# The interface between a nanobody and a bacterial histidine triad protein

The target is a bacterial histidine triad (HIT) family protein.

Target sequence: MENCLFCKIISGEIPSQKVYENEYVYAFRDINPQAPVHVLVIPKKHVSSLDDTAGSTDTELAECLRAIRVIAAHENLAGGYRVVSNCGDDACQSVHHLHFHILGGRKMAEQMA

Starting nanobody, numbered sequentially along its chain: QVQLQESGGGLVAAGGSLRLSCAASGNTSGILYTGWYRQAPGKERELVASISSGGATSYADSVKGRFTISRDNAKNTVYLAMASLKPEDTAVYYCAALVYLGGSRRPRWSEVEIYWGQGTQVTVSS

Structure prediction before any mutation:
Amino acid sequence: MENCLFCKIISGEIPSQKVYENEYVYAFRDINPQAPVHVLVIPKKHVSSLDDTAGSTDTELAECLRAIRVIAAHENLAGGYRVVSNCGDDACQSVHHLHFHILGGRKMAEQMA
Amino acid sequence: QVQLQESGGGLVAAGGSLRLSCAASGNTSGILYTGWYRQAPGKERELVASISSGGATSYADSVKGRFTISRDNAKNTVYLAMASLKPEDTAVYYCAALVYLGGSRRPRWSEVEIYWGQGTQVTVSS
Repeated sequence: MENCLFCKIISGEIPSQKVYENEYVYAFRDINPQAPVHVLVIPKKHVSSLDDTAGSTDTELAECLRAIRVIAAHENLAGGYRVVSNCGDDACQSVHHLHFHILGGRKMAEQMA
Repeated sequence: QVQLQESGGGLVAAGGSLRLSCAASGNTSGILYTGWYRQAPGKERELVASISSGGATSYADSVKGRFTISRDNAKNTVYLAMASLKPEDTAVYYCAALVYLGGSRRPRWSEVEIYWGQGTQVTVSS
């Protein structure tokens, strides 16, 4: 439906800078990078947030995490990276399609929030 | 508000060439991508080519090597050069812009909208 921008990115209706794709997962560069590497990893099946995963299979969820390792290698993040998933208004989630931020390419601050 | 005006469509023989233009006006500073889409009768609209604000381009497999997207920043105009045209390229071609409309200095996906032109007909005769 036209209600989800990330579903439209997956389908190709909206262009993106794709980084990785497999049967379960789509990954693309954020339009406003917060680090030298800033990639969004999303399940192809629409899930609104971490609070809405009851309908997901174990494989669908696991493939998101497995893709992060592959993408981090392709992006040369051997020194480390941070993974963030925002859920709800207090975490500033503004697109209601589950996504994991990969942030890397520099030394990160210890403060988490 | 971004306004898009296409031009350059028409009738052309197979093997021929056309160049489409998409002139953008209004608040164009927020454009993240400009793309060309096409819709043949009875088919879904498909993305043919896109160009980002940074100049990165992408093409559908069906047009790679035959179509070239480019931009003239001074004129706020995006072009689609179409060569080696085939009858299956016949469609209404639409220009579209993906625009950040947020009030903050930092673009967010939730504040992105797509704007469409009215379309221009390309007909390739056999």

All structures and binding effects here are model predictions, and experiments might show something different.

## The binder's three loops

If the binder is given Y33S and I51T in the first step, it is predicted to bind the target far worse. Tyr33 in CDR1 rests against the target's Pro15, while Ile51 in CDR2 has no lasting contact. The variant cannot be placed reliably, perhaps because this design depends on the ring that serine lacks. The starting design remains the current lead.

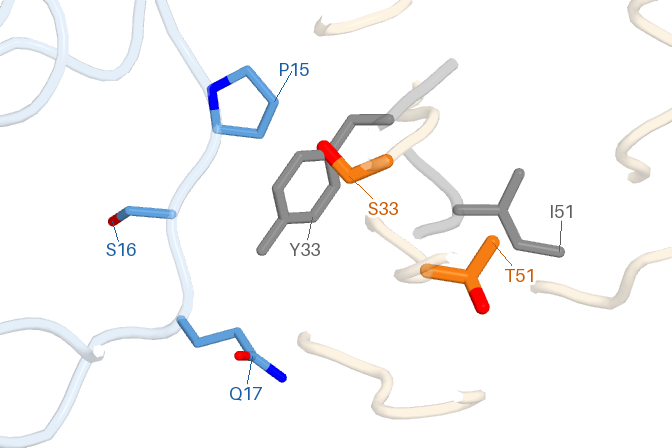
Y33S and I51T near the target's Pro15, Ser16 and Gln17, with old side chains gray, new ones orange and target residues blue. Here and below, any dashes link polar atoms that lie close in one sampled model; the text counts only contacts that most of the models share.

The L98E and S110R variant shows greatly reduced predicted binding. In CDR3, Leu98 lies against the target's Ile14, and Ser110 hydrogen-bonds to the target's Ser94. The replacements bring charge to both a hydrophobic contact and a small polar one. Either could explain why no dependable binding mode emerges.

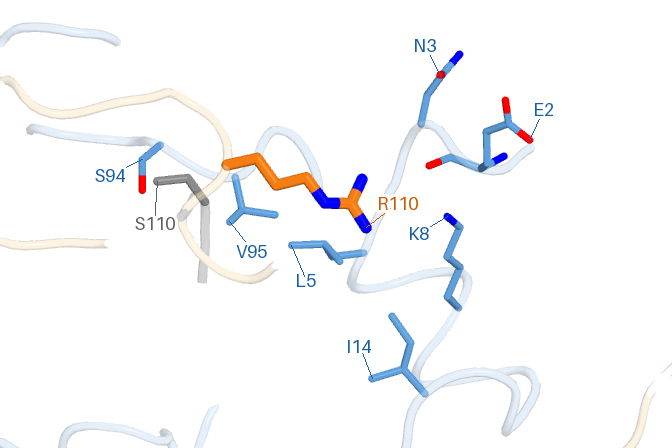
S110R, laid onto the earlier design's pose, near the target's Leu5, Ser94 and Val95.

Once P107R and S110H are made, the binder is expected to grip the target much more loosely than the current lead does. Pro107 sits against the target's Ile31 and Asn32, and its ring restricts the CDR3 backbone. Arginine lifts that restraint while histidine removes the hydroxyl facing the target's Ser94, and the modelled complex becomes uncertain.

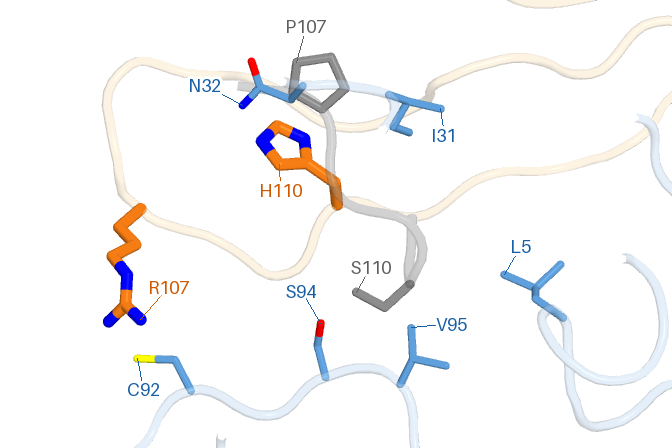
P107R and S110H, laid onto the earlier design's pose, near the target's Ile31, Asn32 and Ser94.

Predicted binding after Y33T and R108E is weaker. Threonine offers the target's Pro15 less surface than tyrosine does, and glutamate reverses the charge of a CDR3 residue that only grazes the target's Ile31. Without a trustworthy pose, neither can be singled out.

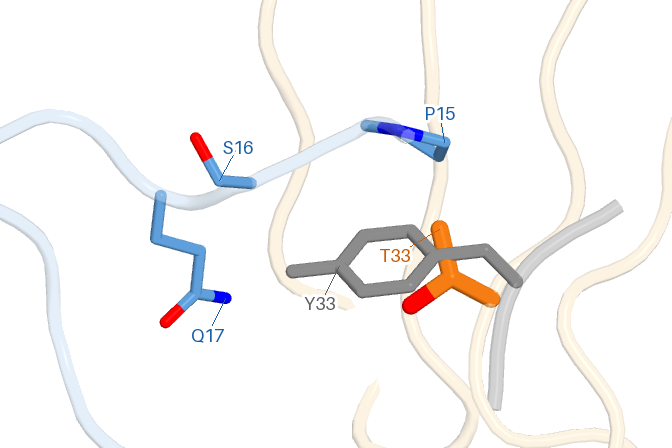
Y33T near the target's Pro15, Ser16 and Gln17.

After P107A and V112S, the binder is expected to bind far more loosely. Alanine frees the backbone at Pro107, and serine replaces a CDR3 valine that brushes the target's Leu5 and Ile31. Both trim nonpolar surface opposite hydrophobic residues, which may be why the variant finds no settled position.

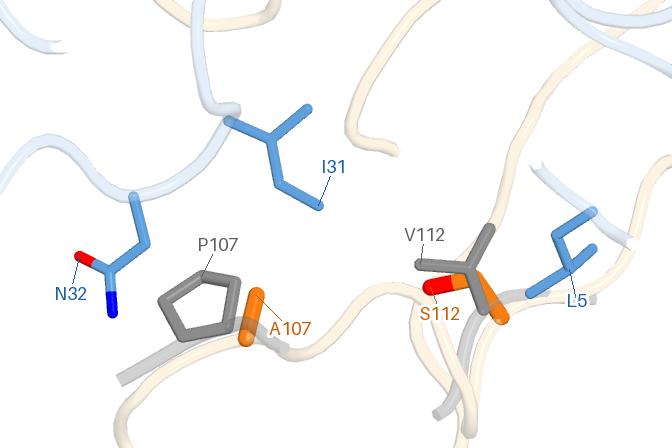
P107A and V112S near the target's Leu5, Ile31 and Asn32.

## Around the target's Ile31 and Ser94

Modelling L32V, S110T and I114L suggests better binding to the target. Val32 in CDR1 settles against the target's Ile31, which the leucine only skimmed. Thr110 stays against the target's Ser94, although the hydrogen bond is lost, and Leu114 in CDR3 begins to touch the target's Glu13 and Pro15 lightly. The binder's unchanged Ala56 also reaches the target's Gln17. A closer overall fit seems to outweigh the lost bond, and all three replacements pass into the current lead.

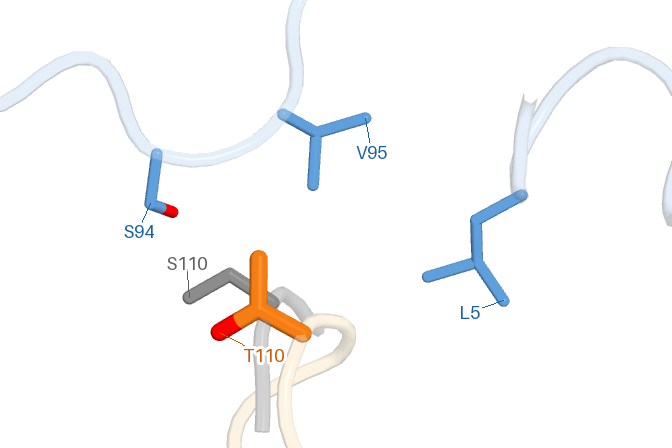
S110T near the target's Leu5, Ser94 and Val95.

Given W109L and L114F, the binder is predicted to bind the target far worse. Trp109 in CDR3 nestles among the target's Leu5, Phe6, Ile9, Phe28 and Ile31, and leucine probably cannot span this hydrophobic patch. The variant has no reliable pose, though the bulkier Phe114 near the target's Glu13 and Pro15 may share responsibility.

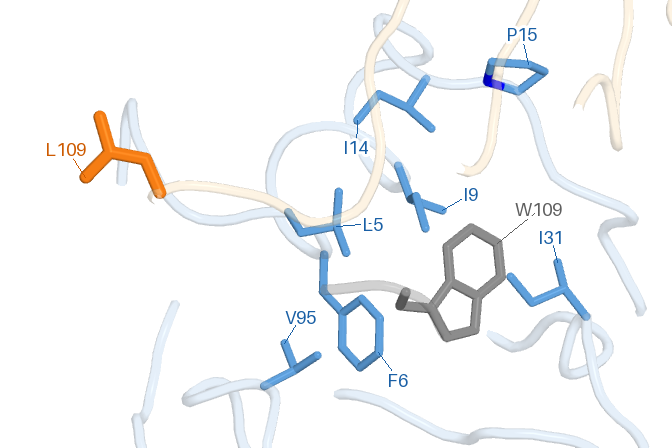
W109L, laid onto the earlier design's pose, near the target's Leu5, Phe6, Ile9 and Ile31.

The Y33W, R108K and W109Y variant shows sharply reduced predicted binding, and its placement is uncertain. Tyr33 now meets the target's Pro15, Ser16 and Ile31, where tryptophan may be too large. Lys108 preserves the charge at a marginal contact. Tyr109 remains aromatic but offers the hydrophobic patch a smaller ring and a polar hydroxyl, so aromaticity alone may not suffice there.

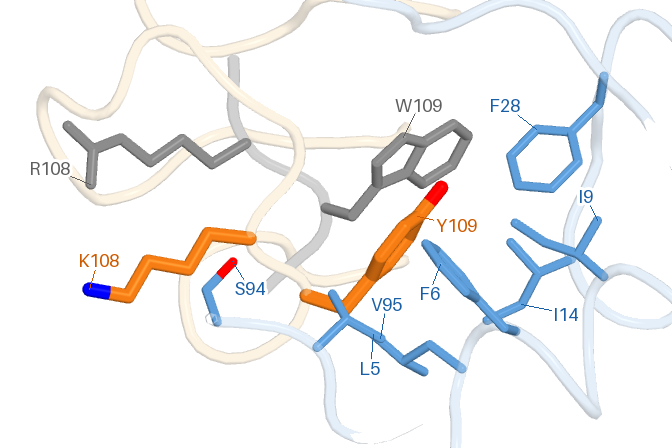
W109Y and R108K near the target's Leu5, Phe6, Ile9 and Phe28.

With Y33F, A56E and P107S, the binder is predicted to hold the target more loosely than the current lead does. Phe33 keeps the target's Pro15 and Ser16 but trades Ile31 for Gln17, to which Glu56 in CDR2 now hydrogen-bonds. Ser107 loses the proline's contact with the target's Ile31, and the binder's Arg106 leaves the target's Asn32. The binder's Tyr100 reaches Ile31 instead, but the gains apparently fail to make up for the loosened CDR3.

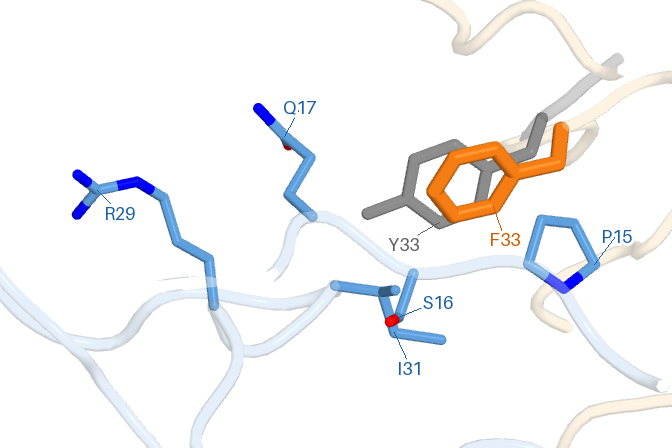
Y33F near the target's Pro15, Ser16, Gln17 and Ile31.

Computed binding after L98E and T110G is much weaker. Glutamate again puts a charge opposite the target's Ile14, while glycine removes the side chain that meets the target's Ser94. No convincing complex forms, and because L98E again has a partner, its own cost remains unknown.

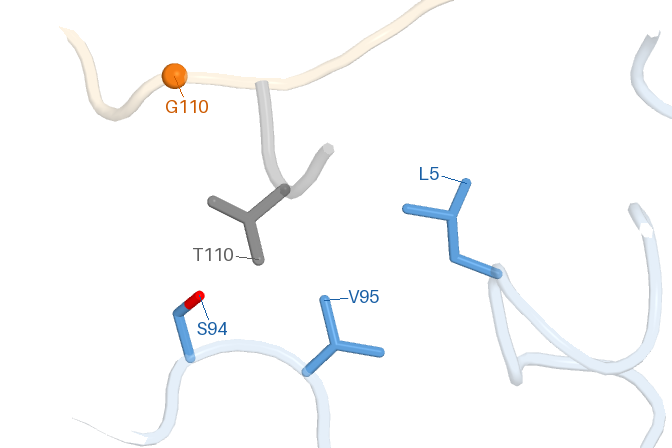
T110G, laid onto the earlier design's pose, near the target's Leu5, Ser94 and Val95.

## The target's segment from Glu13 to Gln17

After A56P, S58P and L114D, the binder is expected to bind far more loosely. In CDR2, Ala56 contacts the target's Gln17 and Ser58 lightly touches its Ser16. Prolines restrict the backbone and lack an amide hydrogen, so they may distort this region, while Asp114 brings negative charge near the target's Glu13. The pose is too uncertain to separate these possibilities.

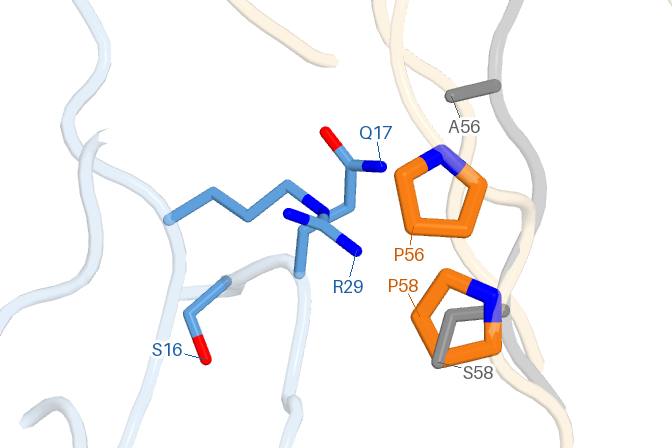
A56P and S58P, laid onto the earlier design's pose, near the target's Ser16, Gln17 and Arg29.

Modelling S58Y and L98F suggests much poorer binding, with no well-defined complex. Tyrosine adds bulk beside the target's Ser16, and phenylalanine presents a rigid ring to the target's Ile14. Since position 98 stays hydrophobic, crowding at one site or both is a plausible cause.

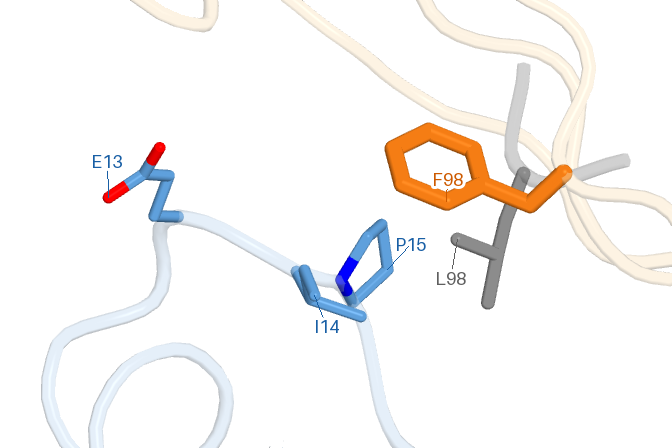
L98F near the target's Glu13, Ile14 and Pro15.

## CDR3 opposite the target's Ser94 and Ile14

If the binder is given G30S and T110Y, it is predicted to bind the target better. Position 30 in CDR1 makes no lasting contact with either side chain. Tyr110 keeps the contact with the target's Ser94, and the binder's Ser50 in CDR2 comes to rest against the target's Pro15. The ring may cover more surface, or Ser30 may steady CDR1, but the contacts do not settle which. Both replacements join the current lead.

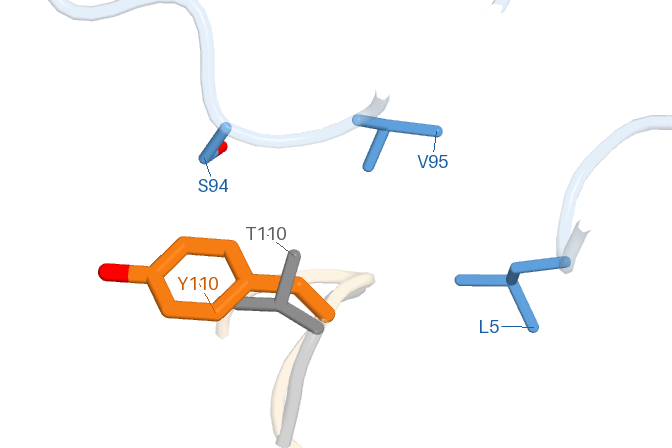
T110Y near the target's Leu5, Ser94 and Val95.

The L98V, Y110W and L114F variant shows greatly reduced predicted binding. The binder's Leu98 and Leu114 both lie against the target's Ile14 at this stage, and one shrinks as the other grows. Trp110 sets a larger ring without a hydroxyl beside the target's Ser94. Any of these changes of shape could account for the absence of a credible pose.

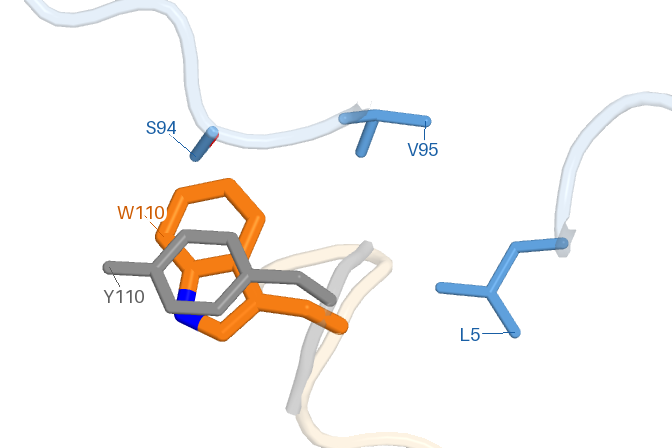
Y110W near the target's Leu5, Ser94 and Val95.

Once L98V and R106M are made, the binder is expected to grip less tightly than the current lead does. The shorter Val98 contacts the target's Pro15 instead of Ile14. Met106 in CDR3 still lies against the target's Asn32, but without arginine's charge. The pose survives here, suggesting that L98V alone does not explain the previous step's larger loss.

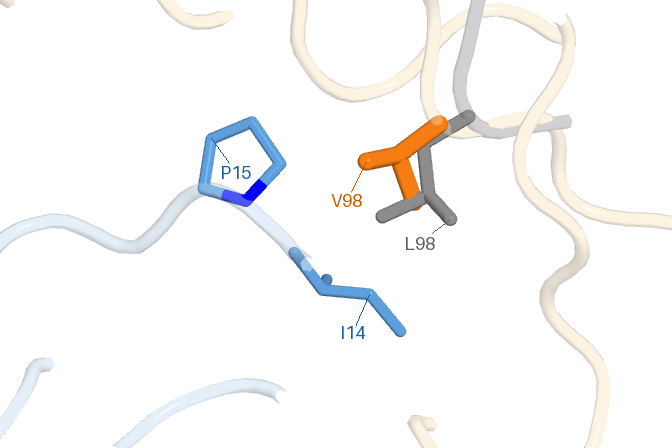
L98V near the target's Ile14 and Pro15.

Predicted binding after S30G and Y110S is weaker. Gly30 remains free of steady contacts, Ser110 still meets the target's Ser94, and the binder's Pro107 regains the target's Asn32. These contacts do not explain the decline. It fits a preference for tyrosine at 110, but position 30 has again changed alongside it.

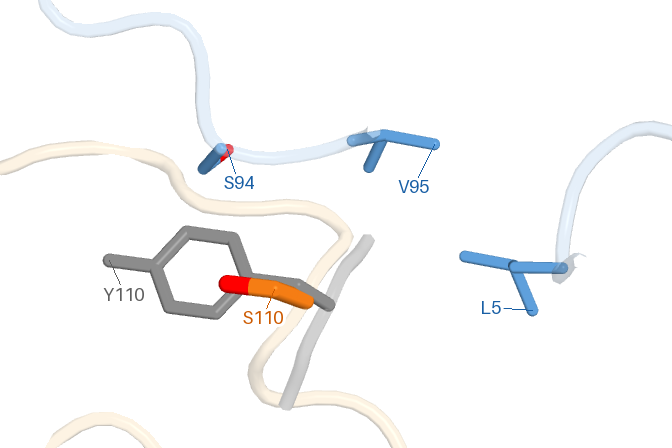
Y110S near the target's Leu5, Ser94 and Val95.

## CDR1 and CDR2 opposite the target's Gln17

After Y33S and I51T, the binder is predicted to bind more tightly. In the current lead, Tyr33 lies along the target's Pro15, Ser16 and Gln17 and hydrogen-bonds to the Gln17 backbone. Ser33 gives up that packing but hydrogen-bonds to Gln17, which Thr51 just reaches. The binder's Ser50 exchanges its contact with Pro15 for hydrogen bonds to Gln17 and the Ser16 backbone, and its framework Tyr37 gains one to the backbone of the target's Gly12.

Removing the ring seems to let small polar residues approach the target. The same pair fares badly in the first step, so its predicted benefit depends on the intervening replacements at binder positions 30, 32, 110 and 114, or some subset of them. Y33S and I51T are both carried forward.

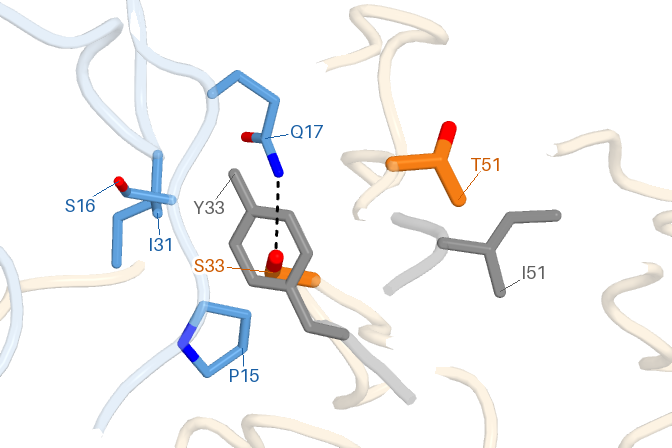
Y33S and I51T near the target's Pro15, Ser16, Gln17 and Ile31.

Modelling G35I, S52L and L98M suggests far poorer binding. Ile35 presses on the target's Pro15, which glycine scarcely touches. Leu52 spreads across the target's Pro15, Ser16 and Gln17, where serine meets only Gln17, and Met98 moves from the target's Ile14 to Pro15. The binder shifts, losing the hydrogen bonds from its Ser33 to Gln17, its Tyr37 to Gly12 and its Ser50 to Ser16. The added bulk probably holds the polar partners apart.

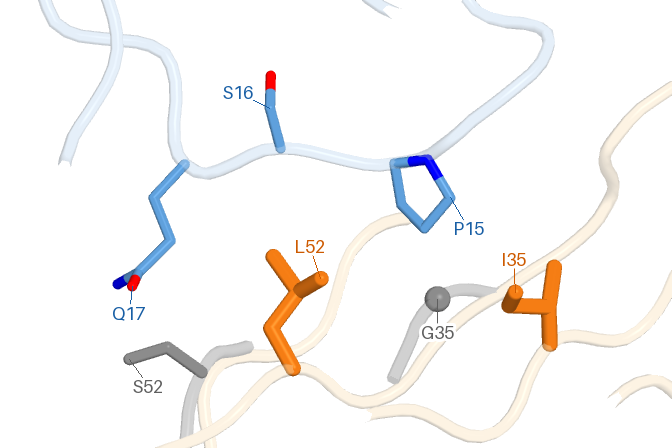
S52L and G35I near the target's Pro15, Ser16 and Gln17.

Given S33Y, S58N and Y110S, the binder is expected to bind the target far worse. Tyr33 again covers the target's Pro15, Ser16 and Ile31 and bonds to the Gln17 backbone. Ser58 lies against the target's Gln17 and bonds to its Lys18 backbone, whereas Asn58 merely brushes Ser16. Ser110 keeps the contact with the target's Ser94. The binder's Tyr37 gains packing against the target's Glu13 but loses its bond to Gly12, and Ser50 loses its bonds to Ser16 and Gln17. This again suggests that a ring at 33 obstructs the polar network, though the other replacements may contribute.

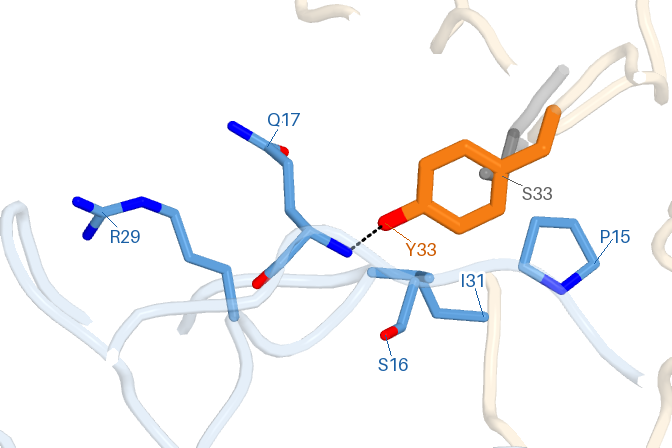
S33Y near the target's Pro15, Ser16, Gln17 and Ile31.

## What the target asks of a binder

The best design overall carries G30S, L32V, Y33S, I51T, S110Y and I114L. It is predicted to bind far better than the starting nanobody, and its modelled interface is moderately confident.

Final sequence: QVQLQESGGGLVAAGGSLRLSCAASGNTSSIVSTGWYRQAPGKERELVASTSSGGATSYADSVKGRFTISRDNAKNTVYLAMASLKPEDTAVYYCAALVYLGGSRRPRWYEVELYWGQGTQVTVSS

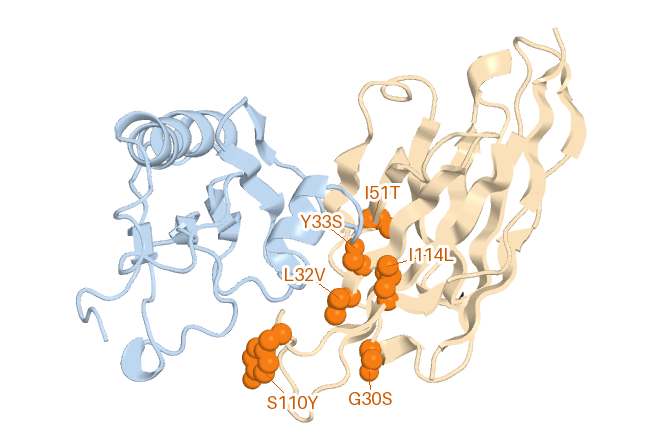
The final complex, with the target pale blue, the binder pale orange and side chains that differ from the start as orange spheres.

Because every step combines replacements, individual preferences remain inferences. The predictions favor a hydrophobic anchor in CDR3, with Trp109 against the target's Leu5, Phe6, Ile9, Phe28, Asp30, Ile31 and Leu40. Around it, the binder's Val32 and Pro107 cover the target's Ile31, Val112 meets Leu5, and Arg106 meets Asn32. The binder's Leu98 suits the target's Ile14, while Leu47 and Leu114 flank Pro15. Opposite the target's Ser94, every side chain that retains contact bears a hydroxyl, and the best design uses Tyr110.

Along the target's Ser16, Gln17 and Lys18, the predictions favor small, mostly polar side chains. The binder's Ser33, Ser50 and Ser58 supply hydrogen bonds, with Ser52 and Ala56 fitting beside Gln17 and Tyr37 bonding to the backbone of the target's Gly12 and Glu13. Serine at 33 is favored only with Thr51 and the earlier replacements in place. The predictions argue against replacing the binder's Trp109, Pro107 or Leu98, introducing prolines into CDR2, or adding bulk that keeps its small polar residues away from the target.